Editing a minibinder against a GrpB family protein

The target is a GrpB family protein from the Terrabacteria group.

Target sequence: MTRHGSPADACRTSVRGLAAKPIIDIALEVPDSTDEAMYVPDLEAAGYVLRIREADWFQHRLFKGPDININLHTFSAGCAEVDRMLVFRDWLRTNAADRELYARTKRELATRDWKYMQQYADAKTAVVKEIMARAEAATP

Starting binder sequence: QKISIPVERVKNTLRVRFEFKASDSDEVYVVEEELNLKDDDNSYEVSLKTGGISIRLIVFLYNFF

This is the structural model for those sequences.
Amino acid sequence: MTRHGSPADACRTSVRGLAAKPIIDIALEVPDSTDEAMYVPDLEAAGYVLRIREADWFQHRLFKGPDININLHTFSAGCAEVDRMLVFRDWLRTNAADRELYARTKRELATRDWKYMQQYADAKTAVVKEIMARAEAATP
Amino acid sequence: QKISIPVERVKNTLRVRFEFKASDSDEVYVVEEELNLKDDDNSYEVSLKTGGISIRLIVFLYNFF
Repeated sequence: MTRHGSPADACRTSVRGLAAKPIIDIALEVPDSTDEAMYVPDLEAAGYVLRIREADWFQHRLFKGPDININLHTFSAGCAEVDRMLVFRDWLRTNAADRELYARTKRELATRDWKYMQQYADAKTAVVKEIMARAEAATP
Repeated sequence: QKISIPVERVKNTLRVRFEFKASDSDEVYVVEEELNLKDDDNSYEVSLKTGGISIRLIVFLYNFF
């Protein structure tokens, strides 16, 4: 879905066999995500740390939360990618076959040698695209 | 203005608090929700539109991104 999982530190958290806590993703839409003064200082005061800026991908910002298993993502209001994420979630809630496909894909990728981060990201992206295509075709 | 999202995690419970105050208003919006991280339907959404400002908070179960 996103490319933010490329940093070298992500490699340590994906070691196969470790009992890692689940990652929780929070999406926050603000009026203008490029207006960082509007939200970054307050988020930092609450213990979030700005890690990634993706100006070329929906003006996305990624923060690590005070709990290291929390990722906070910021986007501008009306972001089409956030709406697509919600379509994806809703589809998986009601489609057991794709829910299992997605779960199986993540299990398989978690057992691979993750030192090839781009290969992991590409494989996950392909499965997500396939599922999204079905979800969008089913939505009028 | 102030946008704050304090989180607290105790075992399998995540408490998420959303606090918002617009700079031109005395109104403070506070919403708090507890999520059970072992439940399949572990998603939470809050939308706020006030003073021409639109803010939306969505919490996804792990593995979504």

Every structure and binding outcome described here comes from computational prediction, not from measurement.

1. Under the binder edit R56I, the interface is predicted to become weaker. In the starting design, R56 lies on the binder's sixth strand, pairs its backbone with target E29 and forms salt bridges to target E29 and D83. Isoleucine reaches target A27, V82 and L86 in a shifted pose, but has no charge to offer. This acidic patch seems to favor a positive partner, and the starting design remains the incumbent, the best so far.

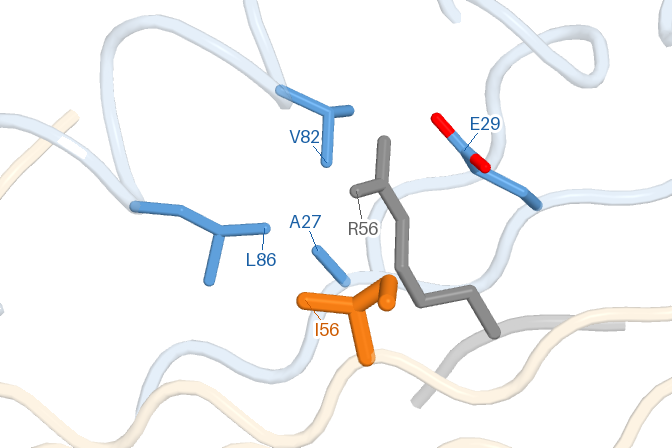
R56I near target A27, E29, V82 and L86, with the old binder laid onto the new pose, the old side chain gray, the new one orange and target residues blue. Dashes in these pictures mark polar contacts in a single prediction; the text follows the consensus of the predictions, so the two can differ.

2. According to the structural model, combining F18M, E45Q, L57I and F64Y decreases binding to the target. On the sixth strand, binder I57 keeps target L28 but loses I26, and in the C-terminal tail, binder Y64 keeps target M85 and F88 but loses R89. Binder positions 18 and 45 make little contact before or after. Thinner packing may be responsible, but no edit can be singled out.

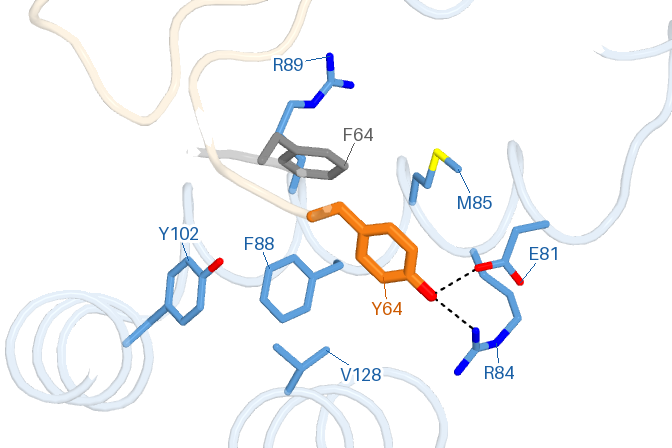
F64Y among target residues including M85, F88 and R89.

3. N63G has no appreciable effect on predicted binding. Glycine at this tail position keeps a backbone hydrogen bond to target Y102, gives up the one to target K106 and pairs with the backbone of target I23. The backbone of binder F64 also gains a bond to target D25. The exchanges appear to balance, and the edit is not adopted.

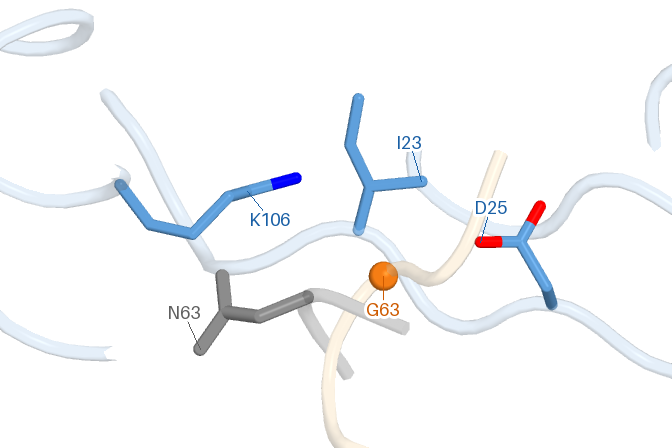
N63G beside target I23, D25 and K106.

4. The F64Q variant is set against the incumbent, and its computed binding is found to be superior. Phenylalanine lies against target M85, F88 and R89, whereas glutamine retains only F88. The contacts do not explain the gain, though a bulky ring may be awkward at this point in the tail. F64Q is carried forward.

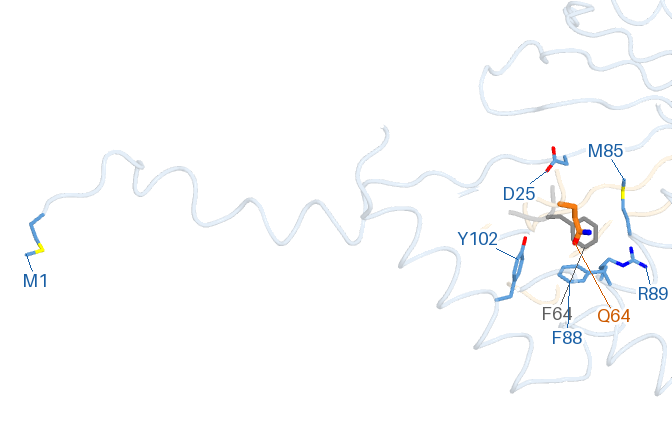
F64Q with target D25, M85, F88, R89 and Y102.

5. The predicted binding verdict for L14Y with Y62W: worsened. On the binder's third strand, Y14 keeps leucine's contact with target I24, reaches target I70 and hydrogen-bonds to target D67. In the tail, W62 trades packing against target Y102 for backbone pairing with target I23. Binder V7 and D41 lose links to target P66 and R93, respectively, so the local gains may come at a cost elsewhere.

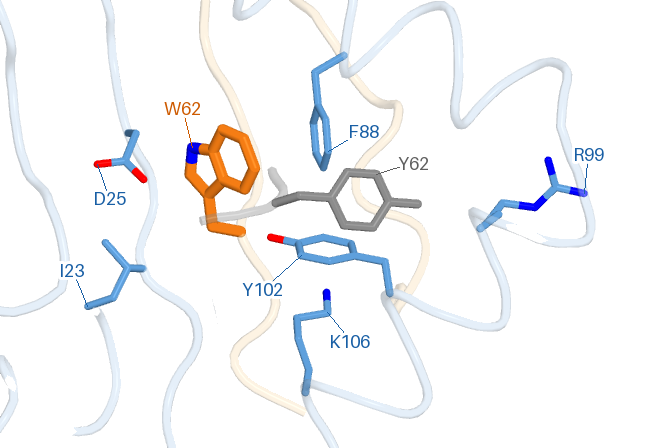
Y62W near target I23, D25, Y102 and K106.

6. Carrying I3V, R56K, I58Q and V59D, the binder forms a modelled interaction far weaker than the incumbent's. It cannot be placed reliably, so its new contacts are unknown. In the incumbent, binder I3 bonds through its backbone to target D42, while binder R56, I58 and V59 rest against target E29, L86 and I26, respectively. Putting polar or charged groups against leucine and isoleucine is plausibly costly, though the edits are not separated.

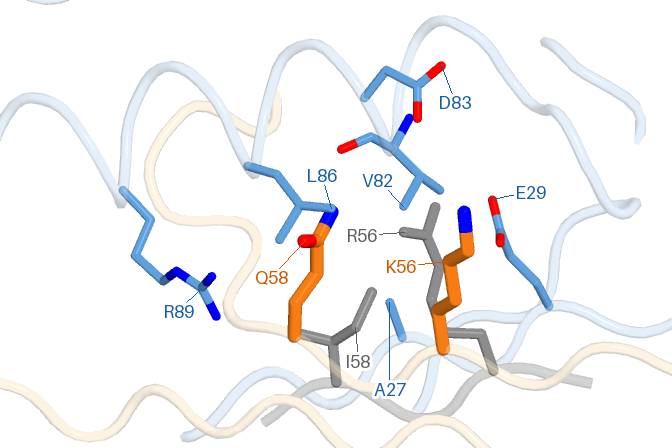
R56K and I58Q, laid onto the earlier design's pose, near target A27, E29, D83 and L86.

7. Under D41Q, the interface is expected to become neither stronger nor weaker. This binder loop residue keeps its backbone hydrogen bond to target R93, and the new amide adds a bond to that arginine's backbone. Binder S43 meanwhile loses its own bond to R93, which may cancel the gain. The incumbent keeps D41.

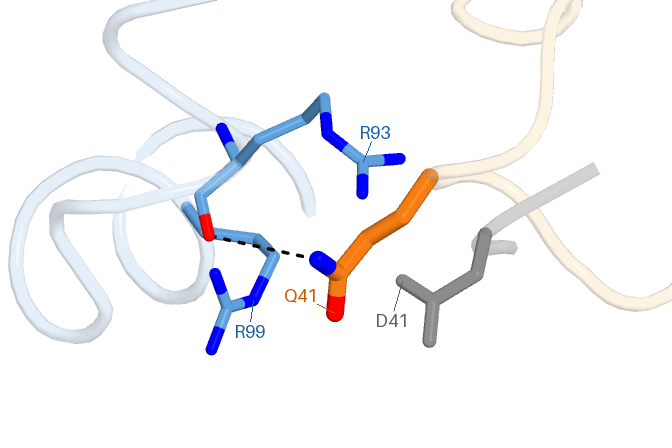
D41Q beside target R93 and R99.

8. In the structural model, I5L together with F65Y decreases binding. Binder I5, in a loop, nestles among target L28, L43 and Y48; leucine keeps Y48 and picks up target L72, but loses L28 and L43. At the binder's C-terminus, F65 lies against target D25, H73, F75 and M85, whereas tyrosine only grazes target K124. Either loss of nonpolar contact could account for the result.

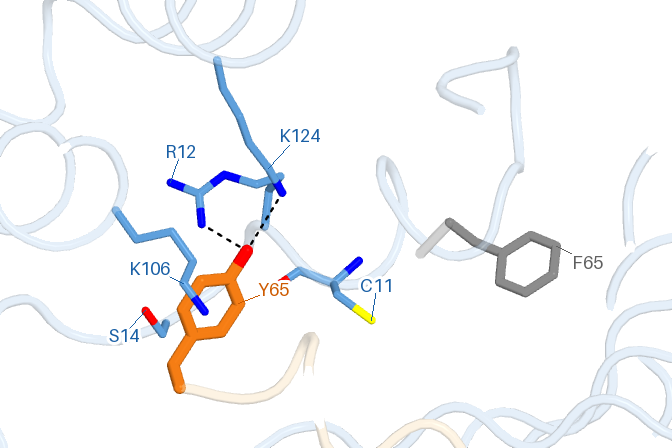
F65Y near target R12, K106 and K124, with the old binder laid onto the new pose.

9. The combination of I3L, N63G, Q64A and F65Y improves predicted binding. Binder L3 keeps the backbone bond to target D42, while the tail rearranges. Binder G63 swaps a bond to target Y102 for backbone pairing with target I23, and binder A64 leaves target F88 to touch M85 and bond through its backbone to D25. Binder Y65 now sits against target M85, F88 and V128, hydrogen-bonds to target E81 and anchors its backbone to target Y102 and K124. Since tyrosine finds no such seat in variant 8, its smaller neighbors may be making room for it, although no edit is isolated. All four enter the incumbent.

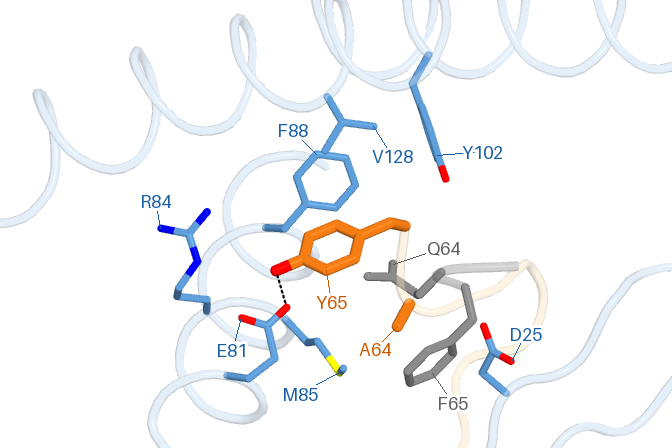
F65Y and Q64A among target D25, E81, M85, F88, Y102 and V128, with the old binder laid onto the new pose.

10. Set against the incumbent, the variant with K2R, R9Q, K38R and S54T proves inferior in computed binding. Binder R9, on the second strand, forms a salt bridge with target D67 while lying close to the like-charged target K21. Glutamine gives up both and touches target I68. The other edited positions have little or no target contact, making the lost salt bridge a plausible but unproven cause.

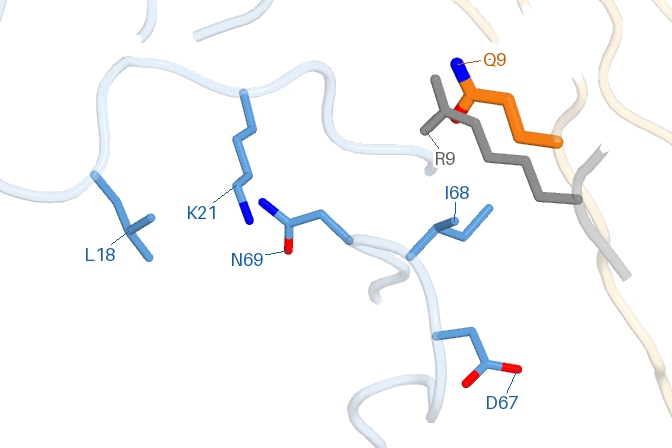
R9Q near target K21, D67 and I68.

11. For S43D in the binder, the predicted binding verdict: worsened. This loop serine hydrogen-bonds to target R89 and R93, and aspartate turns those links into salt bridges. However, the pose shifts and binder R9 loses its salt bridge to target D67. Matching charges locally may not pay when it displaces the rest of the binder.

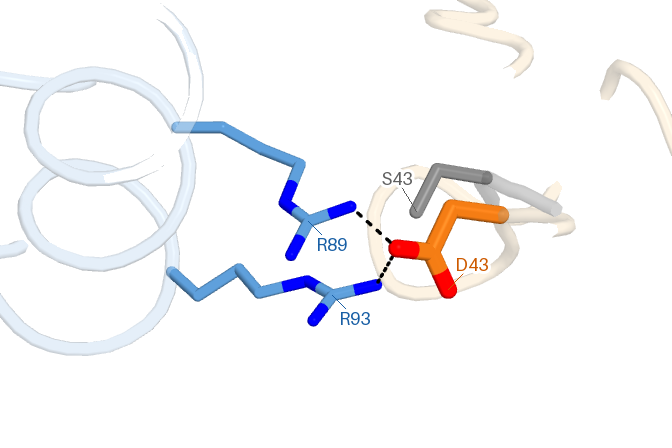
S43D beside target R89 and R93.

12. Carrying S54T and Y65R, the binder is expected to interact more weakly than the incumbent does. Binder position 54 only skims target E29, V30, P31 and A77 with either side chain. R65 leaves the tyrosine's site and merely brushes target A20, P22 and R107, while binder Y62 and A64 lose backbone bonds to target K106 and D25, respectively. The dislodged tail is the likelier cause.

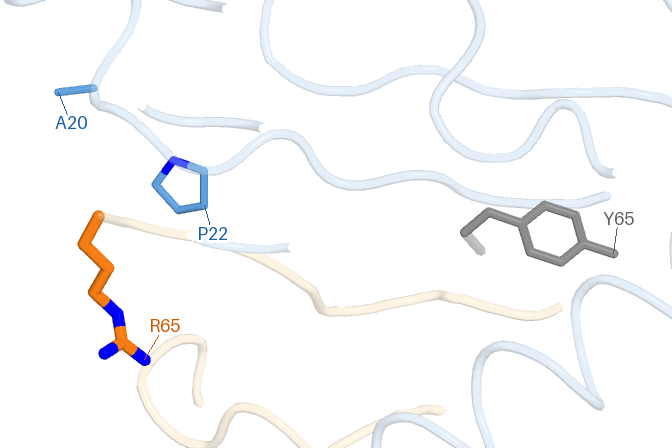
Y65R near target A20 and P22, with the old binder laid onto the new pose.

13. Under L57Q, the modelled interface becomes weaker. On the binder's sixth strand, leucine spans target I26 and L28. Glutamine holds only I26, and binder I55 loses touch with target M38. A polar amide probably suits this greasy face of the target strand poorly, because it sheds water without gaining a hydrogen-bond partner.

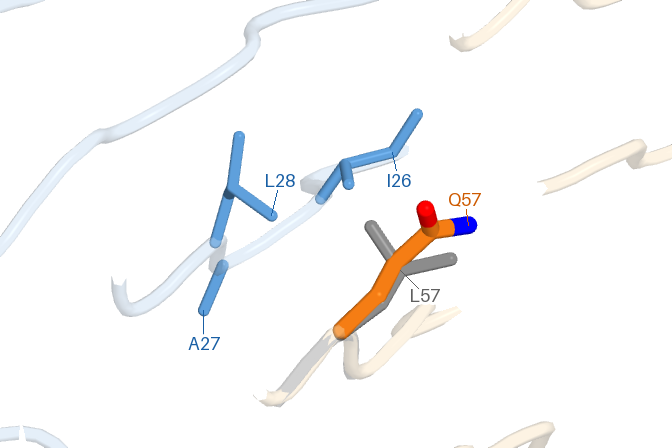
L57Q against target I26, A27 and L28.

14. According to the structural model, L3K sharply decreases binding. Binder L3, on the first strand, holds target D42 through a backbone hydrogen bond; with lysine there, no trustworthy placement of the binder emerges. Lysine could make the same backbone bond, so that contact does not explain the drop. A charge may be unwelcome near target M38 and Y39.

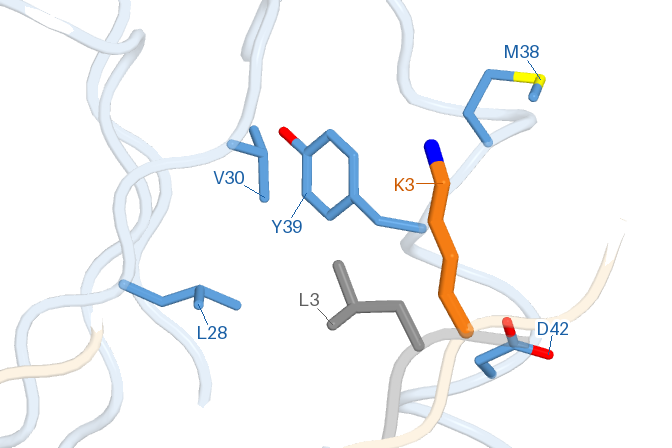
L3K with target L28, V30, M38, Y39 and D42.

15. D41Q together with L57V improves predicted binding. Binder Q41 gives up aspartate's salt bridge to target R93, and binder V57 only grazes target I26 and L28, where leucine packs firmly. The gains appear elsewhere: binder L3 settles against target M38, and binder S4 touches target D42 and hydrogen-bonds to its backbone. A smaller, still nonpolar residue at 57 may let the N-terminal segment seat better. D41Q alone is neutral in variant 7, but on a different incumbent, so the credit stays shared. Both edits are carried forward.

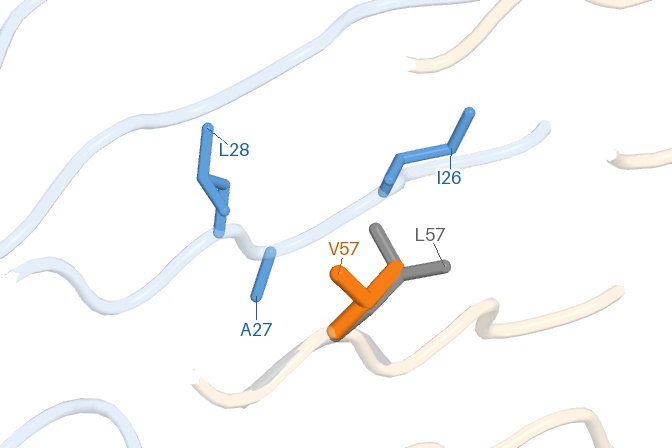
L57V against target I26, A27 and L28.

16. The E45M variant is compared with the incumbent, and its computed binding is far inferior. On the binder's fifth strand, glutamate lightly touches target R89, and methionine just as lightly touches target L86. Farther off, binder L3 loses target M38 and binder S4 loses target D42. The local contacts do not explain so large a drop, though longer-range attraction to the target's arginines may matter.

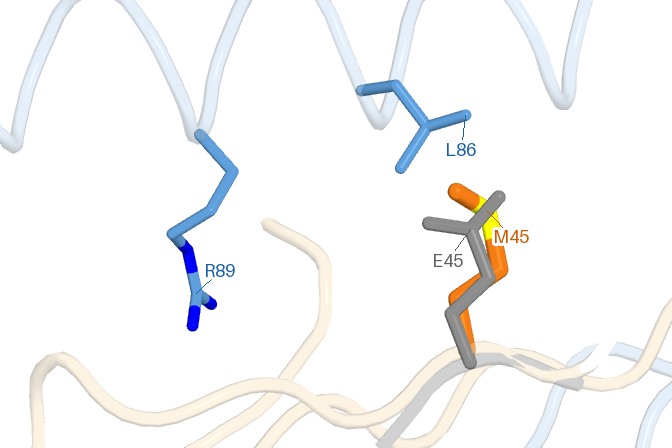
E45M near target L86 and R89.

17. The predicted binding verdict for Y65R alone: greatly worsened. Arginine makes no lasting target contact, forfeiting tyrosine's packing with target M85, F88 and V128 and its bonds to target E81, Y102 and K124. Binder L3 and S4 also lose contacts with target M38 and D42. The site appears to need a ring with a polar tip more than a flexible positive charge, despite the nearby glutamate.

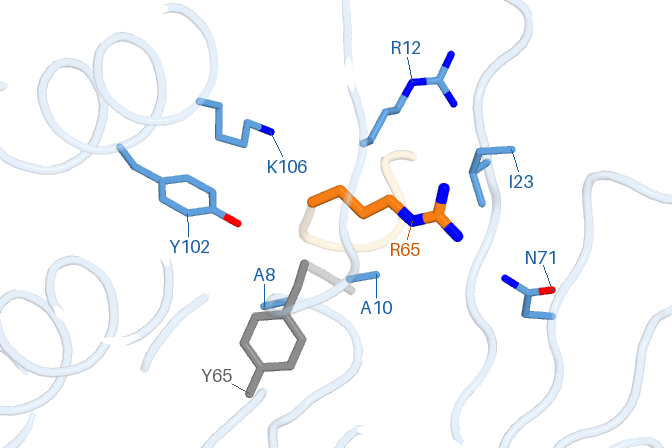
Y65R with target R12, I23, Y102 and K106, the old binder laid onto the new pose.

The best design overall is variant 15, which differs from the start by I3L, D41Q, L57V, N63G, F64A and F65Y. It is predicted to bind far better than the starting design, and its interface is modelled with confidence.

Final binder sequence: QKLSIPVERVKNTLRVRFEFKASDSDEVYVVEEELNLKDDQNSYEVSLKTGGISIRVIVFLYGAY

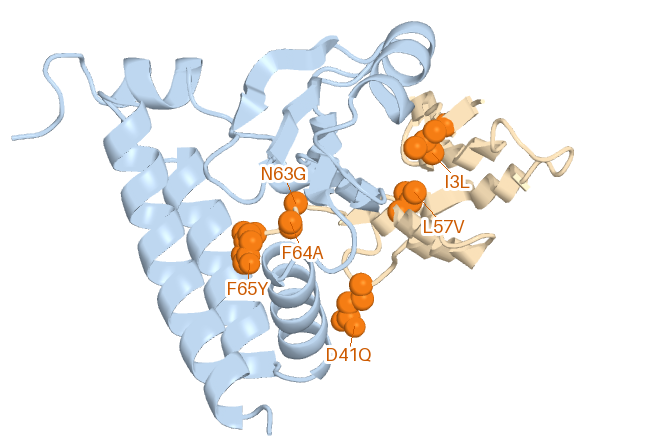
The final complex, with the target pale blue, the binder pale orange and side chains that differ from the start as orange spheres.

The predictions favor a binder that pairs its backbone with the target's strand: binder R56, I58, F60 and G63 meet target E29, A27, D25 and I23, respectively. Along this stretch they favor arginine at 56, facing target E29 and D83, and nonpolar side chains from 57 to 60, facing target I26, L28, M85 and L86. Valine suffices at 57. In the tail, they favor small residues at 63 and 64 together with tyrosine at 65, whose ring lies against target M85, F88 and V128 while its hydroxyl reaches target E81.

Around this core, the favored design uses nonpolar L3, I5 and V7 to cover target M38, L43 and I70, respectively. It keeps a positive R9 for target D67, a neutral S43 for target R89 and R93, and glutamate at 45 despite its slight contact. The predictions argue against lysine at binder position 3, aspartate at 43, methionine at 45, isoleucine at 56, glutamine at 57 and arginine at 65. They also suggest avoiding a bulky ring at 64 and polar replacements along the nonpolar part of the pairing strand.